# Tracing a minibinder's interface with hydrogenase maturation protease

The target is hydrogenase maturation protease from Cyanobacteriota.

Target sequence: MNTTFSNDQNHINLVIGYGDKKKSDEGAGCHVAELIKQQKSENIEAVSVSNLTPSLASLIVQAKIVIFINTYELFENMQSEIIVKHFLANHELTNTEIDYPGSPDSLLSFVNATYDDEPNAFWIQIPATNHYNGDDFSNLTQQAIEDTIDYLKQEKIITH

Starting binder sequence: MKIDFKELIKLVKKFTKEELEEIIEQAEEQAYEFVKENFEPNDPKSKAKYLNNLIWRLLGEIAKDRGEEKKKQ

In silico complex, binder last:
């Protein structure tokens, strides 16, 4: 008897890299997403965007795991490590007034409320120090990009 | 700009997924057109934040208007 694996393996892992690609280190999340997109893996979708907009909701609901990737400002005396936050299933938006609702928290809350969906989600923030116009990454941010890729491989979110 | 997120959610829950996707598309199109016409090419620092807030605010406003039209039927 030939056993063919017939389980649906179209459970998509979605990587959403966001930030300003024209501001050097601020484009690091987008760069990670673009590197992953180049791999063209069937179970992984990656998008590079400037902002987290409501239109992403229809893409997020198709994913089993969603990874948001952007940057944080590294101040002197801080460790220069990626920050990884894991959203728990019962995540609740506690602030009802938001001056800037383009965060992963607000977008996930919107998806939950409008599509009745709660994907497993992570938020990775890459340290950034170079904010000049351009597309060159500082050495610090380049290392953190590599650390992000290694983390995603270790968690089996991507294959390479 | 402040956005009352709980009120936004209440407004959008009144629509089907298809209707909501149309409202989202309209909000994004209007926001991009407004920013394109009203931001100077050399003032990019606040542009992304303003655009995103405008999209979310327009989503609420369009949803409110369409919700009022549904009530009249």
């Amino acid at each position: 008897m030939n056993t063919t694996f017939s389980n649906d393996q179209n459970h998509i892992n979605l990587v959403i890299g966001y930030g300003d690609k024209k501001k050097s280190d601020e484009g690091a999340g987008c760069h990670v997403a673009e590197l992953i997109k180049q791999q063209k893996s069937e179970n992984i979708e990656a998008v590079s965007v400037s902002n987290l907009t409501p239109s992403l909701a229809s893409l997020i609901v198709q994913a089993k795991i969603v990874i948001f990737i952007n940057t944080y400002e590294l101040f002197e005396n801080m460790q220069s490590e990626i920050i990884v936050k894991h959203f728990l299933a019962n995540h609740e938006l506690t602030n009802t007034e938001i001056d800037y609702p383009g965060s992963p928290d607000s977008l996930l809350s919107f998806v939950n409320a409008t599509y009745d969906d709660e994907p497993n989600a992570f938020w990775i923030q890459i340290p950034a120090t170079n904010h000049y116009n351009g597309d060159d990454f500082s050495n610090l941010t380049q290392q953190a990009i590599e650390d992000t890729i290694d983390y995603l491989k270790q968690e089996k979110i991507i294959t390479h | 700009m402040k956005i009352d997120f709980k009120e936004l959610i209440k407004l959008v829950k009144k629509f089907t997924k298809e209707e909501l996707e149309e409202i989202i598309e309209q909000a994004e199109e209007q926001a991009y057109e407004f920013v394109k016409e009203n931001f100077e090419p050399n003032d990019p620092k606040s542009k992304a934040k303003y655009l995103n807030n405008l999209i979310w605010r327009l989503l609420g406003e369009i949803a409110k208007d369409r919700g009022e039209e549904k009530k009249k039927q």

All structures and outcomes here come from computed models and comparisons between them, not from measurement.

## Binder helices 1 and 2 and the N-terminal loop

Binding with V12Q and I24T is predicted to worsen sharply. In the starting design, our first parent, binder Val12 rests against target Thr114, and binder Ile24 against target Pro54, Ser55 and Phe110. The candidate cannot be placed reliably, so its contacts are unknown. Making two hydrophobic contact residues polar is a plausible cause, and the parent stays.

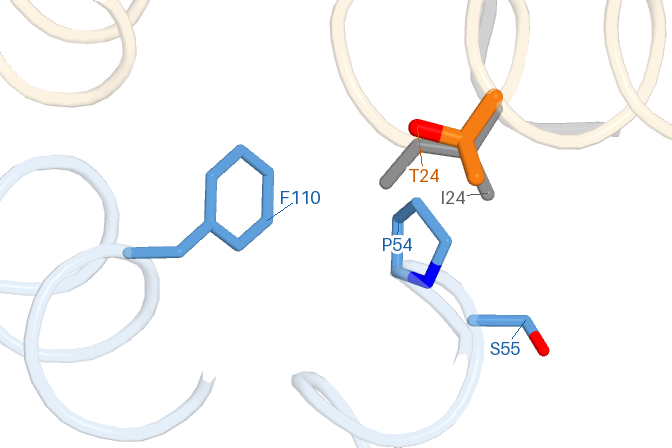
I24T overlaid on the parent's pose, with the old side chain gray, the new one orange, and target Pro54, Ser55 and Phe110 blue. Only one of the repeated predictions is pictured each time, with dashes for its possible hydrogen bonds; the discussion ignores those that don't recur across predictions.

With K6L, E21P and I24L in place, predicted binding is about the same as for the parent, which is retained. Binder Leu6 still meets target Thr96, and binder Leu24 keeps target Pro54 and Phe110. Binder Pro21 gives up a hydrogen bond to target Tyr115, while binder Glu28 loses those to target Thr53 and the Ser55 backbone. A new bond from binder Lys17 to the backbone of target Tyr115 may partly compensate.

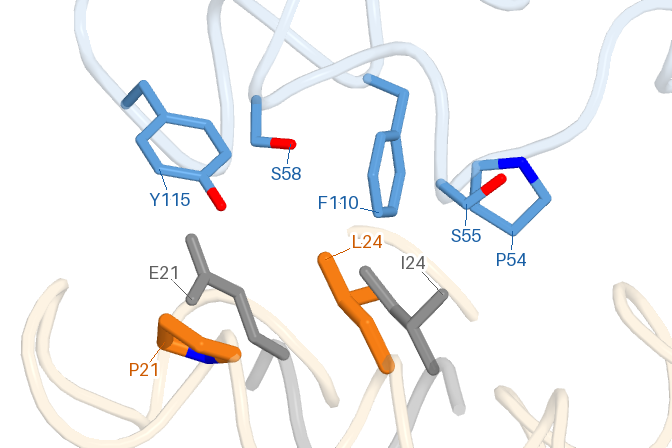
I24L and E21P beside target Pro54, Ser55, Phe110 and Tyr115.

With I3V and F5A, the binder's modelled hold on the target loosens, and neither substitution is kept. Binder Phe5 spans target Leu93, Ile98, Ser106, Ser109 and Phe110, whereas alanine reaches only Ile98. Binder Val3 trades packing against target Pro101 for a backbone hydrogen bond with Ile98, which probably cannot replace the buried surface of the missing ring.

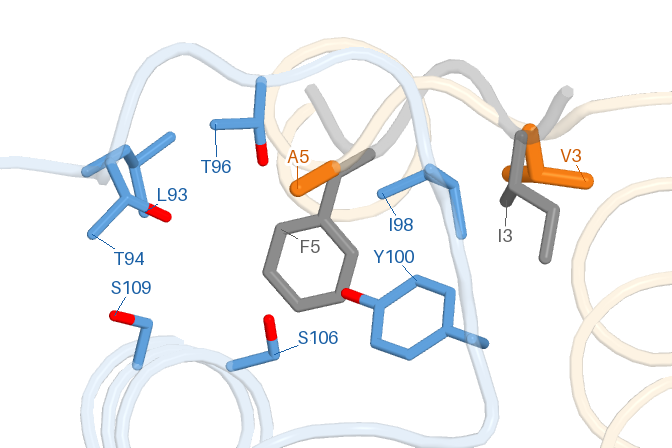
F5A and I3V near target Leu93, Thr96, Ile98 and Ser106.

## Binder position 9 and the start of helix 3

Binding with I9L and A48P is predicted to improve, making this candidate the parent. Binder Leu9 keeps target Phe110 and Ala113 and adds Ser109. Binder Ala48 only grazes target Asn51, but proline settles against target Ser50, and binder Asn52 gains a hydrogen bond to the backbone of target Leu52. Either site could supply the benefit, which comes despite lost contacts at binder Phe5 and Glu21.

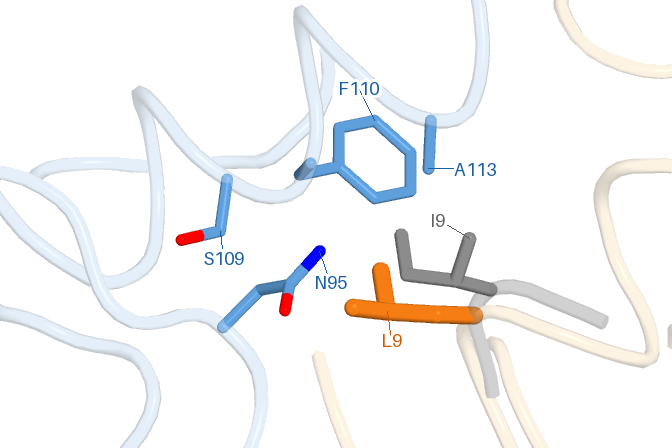
I9L beside target Ser109, Phe110 and Ala113.

With K2D, L9I and E28D in place, computed binding is weaker than for the parent, so all three are dropped. Binder Asp2 loses lysine's salt bridge to target Asp99, and binder Ile9 lets go of target Ser109. Binder Glu28 hydrogen-bonds to target Thr53 and Ser55, while aspartate, one carbon shorter, hardly reaches Thr53. Length may therefore matter even when charge is preserved.

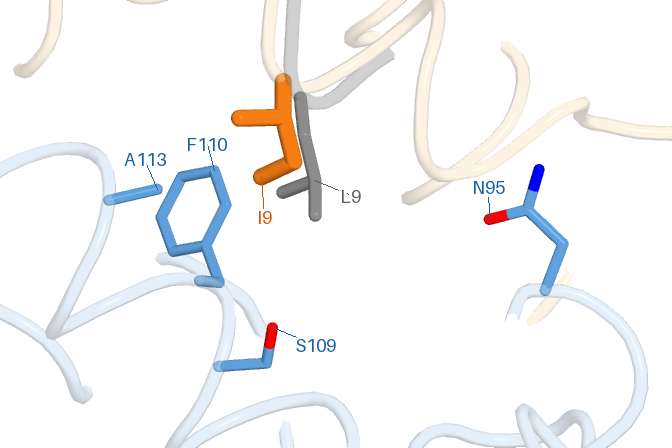
L9I beside target Ser109, Phe110 and Ala113.

With E33Q, K45D and K49T, the predicted hold tightens, and all three carry forward. Binder Lys45 has no lasting partner, but aspartate forms a salt bridge with target Lys23, albeit near the like-charged target Asp20. Binder position 49 goes from brushing target Asn51 to lying against Tyr100, and binder Glu21 regains its bond to target Tyr115. These gains may explain the result, since binder position 33 makes no persistent contact before or after.

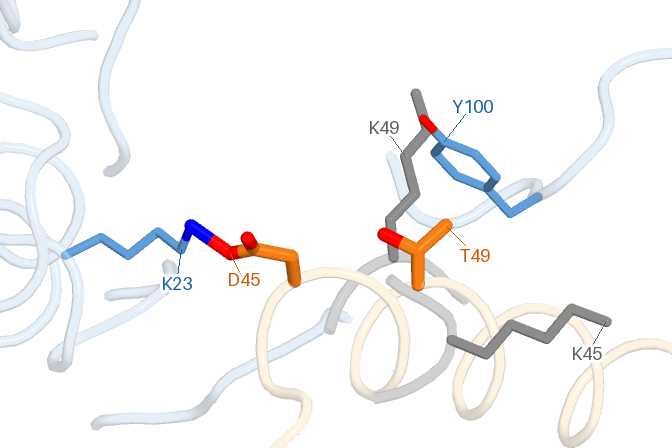
K49T and K45D with target Lys23 and Tyr100.

## The surface around target Phe110

Binding with K2R and I24T is expected to worsen, and the parent stands. Binder Lys2 lies against target Glu97, whereas arginine only skims target Asp99. Binder Thr24 keeps target Pro54 and Ser55 but loses Phe110, suggesting that this small, polar side chain covers the aromatic ring poorly.

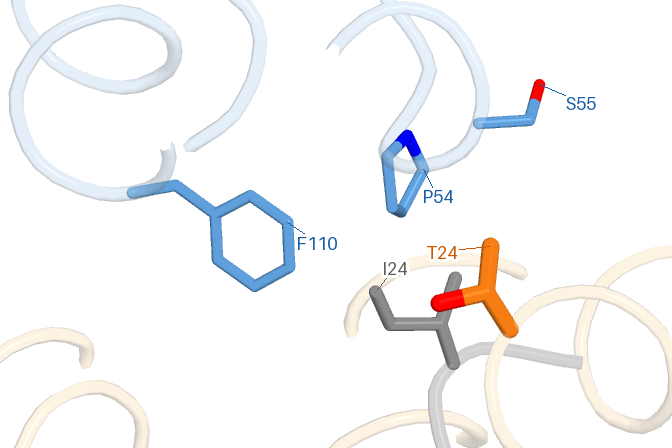
I24T beside target Pro54, Ser55 and Phe110.

With K13R, L20V and Q30K in place, predicted binding is stronger than for the parent, which this candidate replaces. Binder Arg13 keeps lysine's contact with target Ala113 and adds a hydrogen bond to Asn112, as suits its long, donor-rich side chain. Binder Val20, though smaller than leucine, touches target Phe110 as well as Thr114. Binder position 30 stays off the interface, so the other two are likelier contributors.

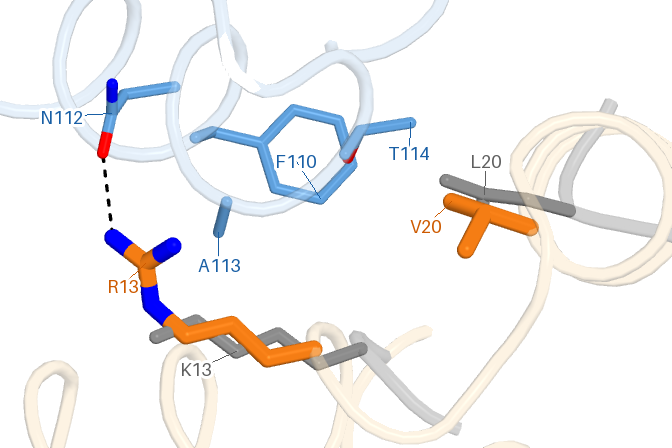
K13R and L20V with target Phe110, Asn112, Ala113 and Thr114.

With R13L, E28R and L59N, the modelled hold loosens greatly, and the candidate is discarded. No dependable pose emerges, so only the parent offers clues. There, binder Arg13 and Glu28 bond to target Asn112 and Ser55 respectively, and binder Leu59 covers target Pro54 and Phe110. Removing a donor, reversing a charge and making a nonpolar contact polar could each hurt.

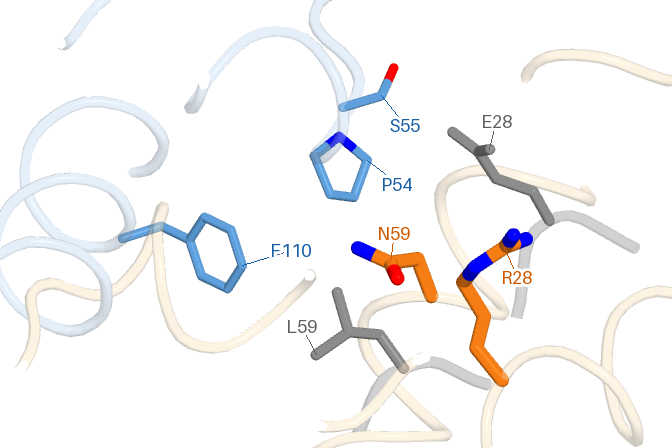
E28R and L59N overlaid on the parent's pose, with target Pro54, Ser55 and Phe110.

Binding with F5M, I24L and E28M is predicted to worsen severely, again without a trustworthy pose, and the parent remains. Binder Leu24 is tolerated in an earlier candidate, so suspicion falls more on the methionines or the combination. One replaces the binder ring lying against target Leu93, Ile98 and Ser106, and the other removes the carboxylate bonded to target Ser55.

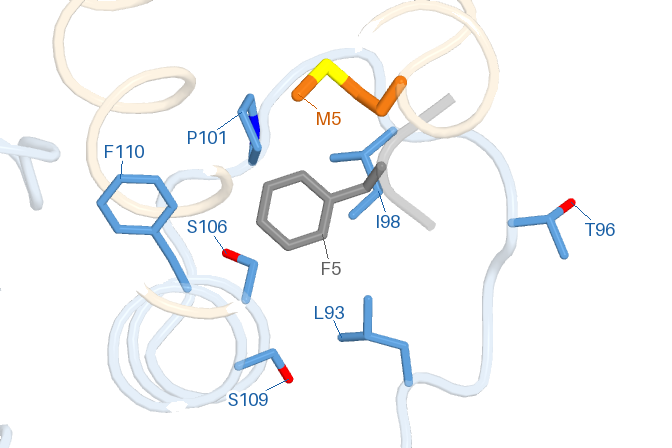
F5M overlaid on the parent's pose, with target Leu93, Ile98, Ser106 and Phe110.

## The rim near target Thr96 and Tyr115

With D4S, R13A and E28R in place, computed binding is weaker than for the parent, and none is kept. Binder position 4 makes only glancing contact either way. Binder Ala13 loses the hydrogen bond to target Asn112, and binder Arg28 merely brushes target Ser55 instead of bonding to it. These polar losses are the likelier explanation.

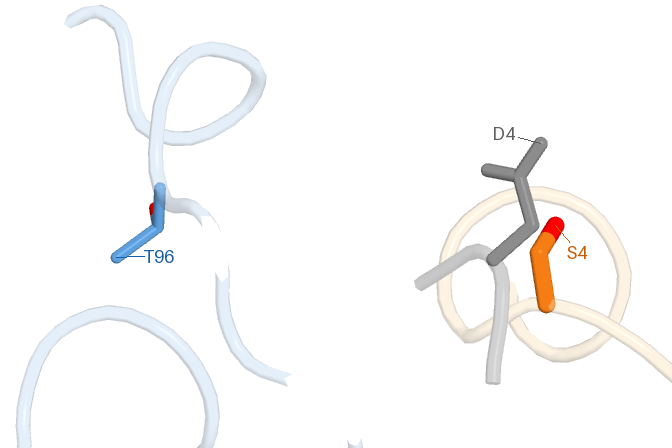
D4S beside target Thr96.

With D4S and K6E, the predicted hold is essentially unchanged, so the parent stays. Binder Asp4 grazes target Thr96 and binder Lys6 leans on it, while neither replacement keeps a stable contact. These side chains apparently contribute little.

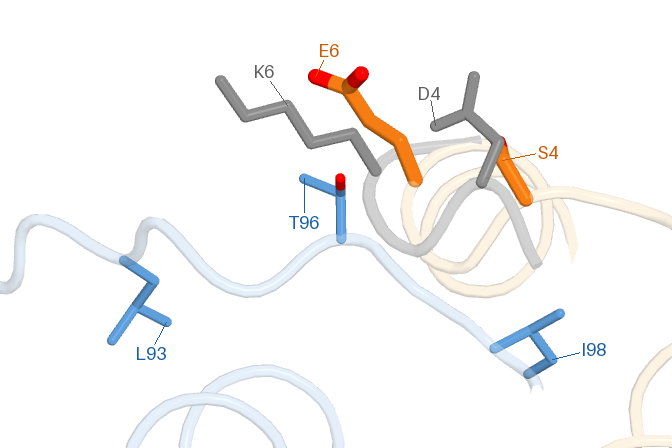
D4S and K6E near target Leu93, Thr96 and Ile98.

Binding with K17P and E25A is expected to hold, and the pair is not adopted. Binder Pro17 preserves lysine's contact with target Tyr115 and adds Thr114, while binder position 25 engages nothing consistently in either form. An extra contact need not bring a predicted gain.

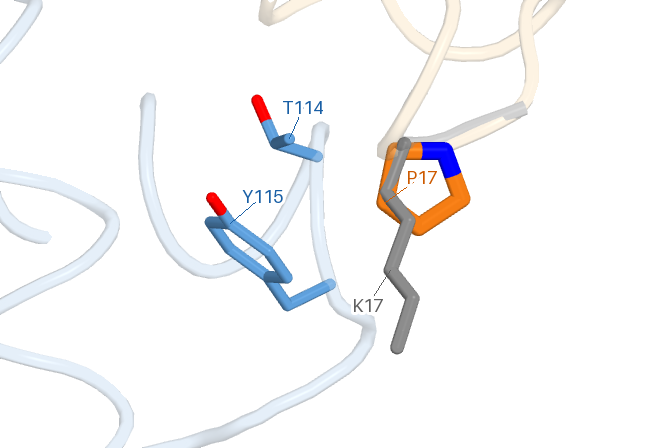
K17P beside target Thr114 and Tyr115.

## Target Pro54, Phe110 and their neighbours

With V12P, R13E and I55F in place, predicted binding is far weaker than for the parent, which is kept. The candidate's placement is too uncertain to interpret. In the parent, binder Val12 meets target Phe110, Ala113 and Thr114, binder Arg13 bonds to target Asn112, and binder Ile55 touches target Pro54. Proline may distort helix 1, though the charge reversal or the bulkier ring could also be responsible.

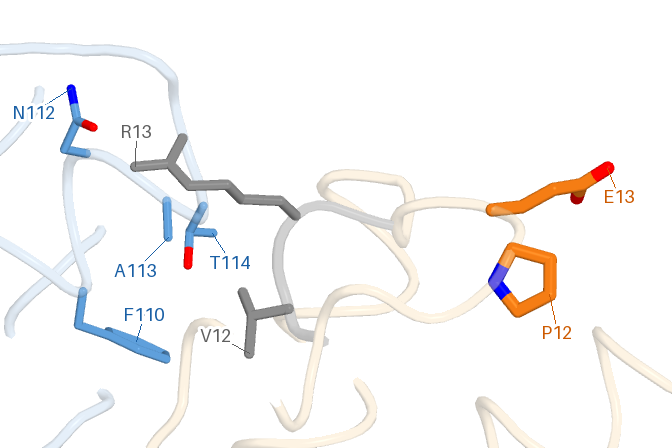
V12P and R13E overlaid on the parent's pose, with target Phe110, Asn112, Ala113 and Thr114.

With K2Y, F5L and N52K, the modelled hold is much the same, and the parent continues. Binder Leu5 keeps target Leu93, Ile98 and Ser106 and adds a backbone hydrogen bond with Ile98, so an aromatic ring seems optional here. Binder Lys52 still meets target Asn51 and Thr53 but bonds to the backbone of target Pro101 instead of Leu52. Binder Tyr2 gains only a faint contact with target Asp99.

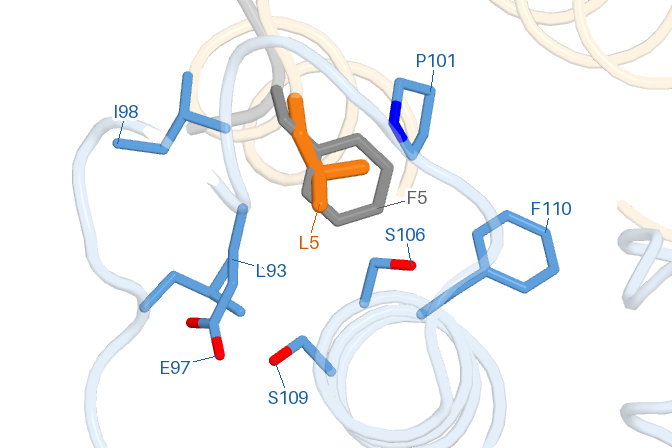
F5L among target Leu93, Ile98, Ser106 and Phe110.

Binding with I24W and N52W is predicted to worsen greatly, and both are dropped. Binder Trp24 keeps isoleucine's partners and also reaches target Ala57, Ser58 and Tyr115. However, binder Trp52 loses target Thr53 and the bond to the Leu52 backbone, and binder Pro48 leaves target Ser50. The large rings may disturb the fit of helix 3, although their effects cannot be separated.

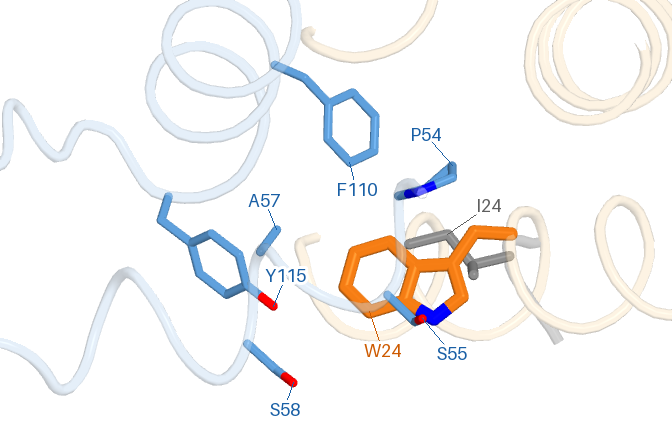
I24W among target Pro54, Ser55, Ala57, Ser58, Phe110 and Tyr115.

## The whole interface

The best design carries I9L, K13R, L20V, Q30K, E33Q, K45D, A48P and K49T. It is predicted to bind far better than the starting design, with a confidently modelled interface.

Final sequence: MKIDFKELLKLVRKFTKEEVEEIIEQAEEKAYQFVKENFEPNDPDSKPTYLNNLIWRLLGEIAKDRGEEKKKQ

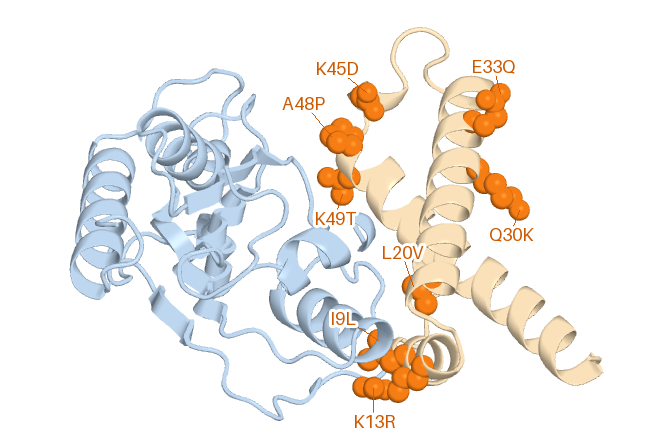
The final complex, with the target pale blue, the binder pale orange and side chains that differ from the start as orange spheres.

The predictions favor a hydrophobic face over target Pro54 and Phe110, built from binder Leu9, Val12, Val20, Ile24, Ile55, Trp56 and Leu59, although Trp56 is never varied. Binder position 5 appears to need a sizeable nonpolar side chain, such as phenylalanine or leucine, against target Leu93 and Ile98. Binder position 24 suits a medium aliphatic one.

Around that core, they favor polar groups with suitable reach: binder Arg13 to target Asn112, binder Glu28 to target Ser55, and a donor at binder position 52 to the target backbone. Binder Asp45, Pro48 and Thr49 also accompany predicted gains, while positions 4, 6, 17 and 25 seem permissive.

The models disfavor candidates that replace binder Glu28, shrink position 5 to alanine, put proline at position 12, or bring polar residues or bulkier rings into the core. Every candidate combines substitutions, so each single-position preference remains an inference.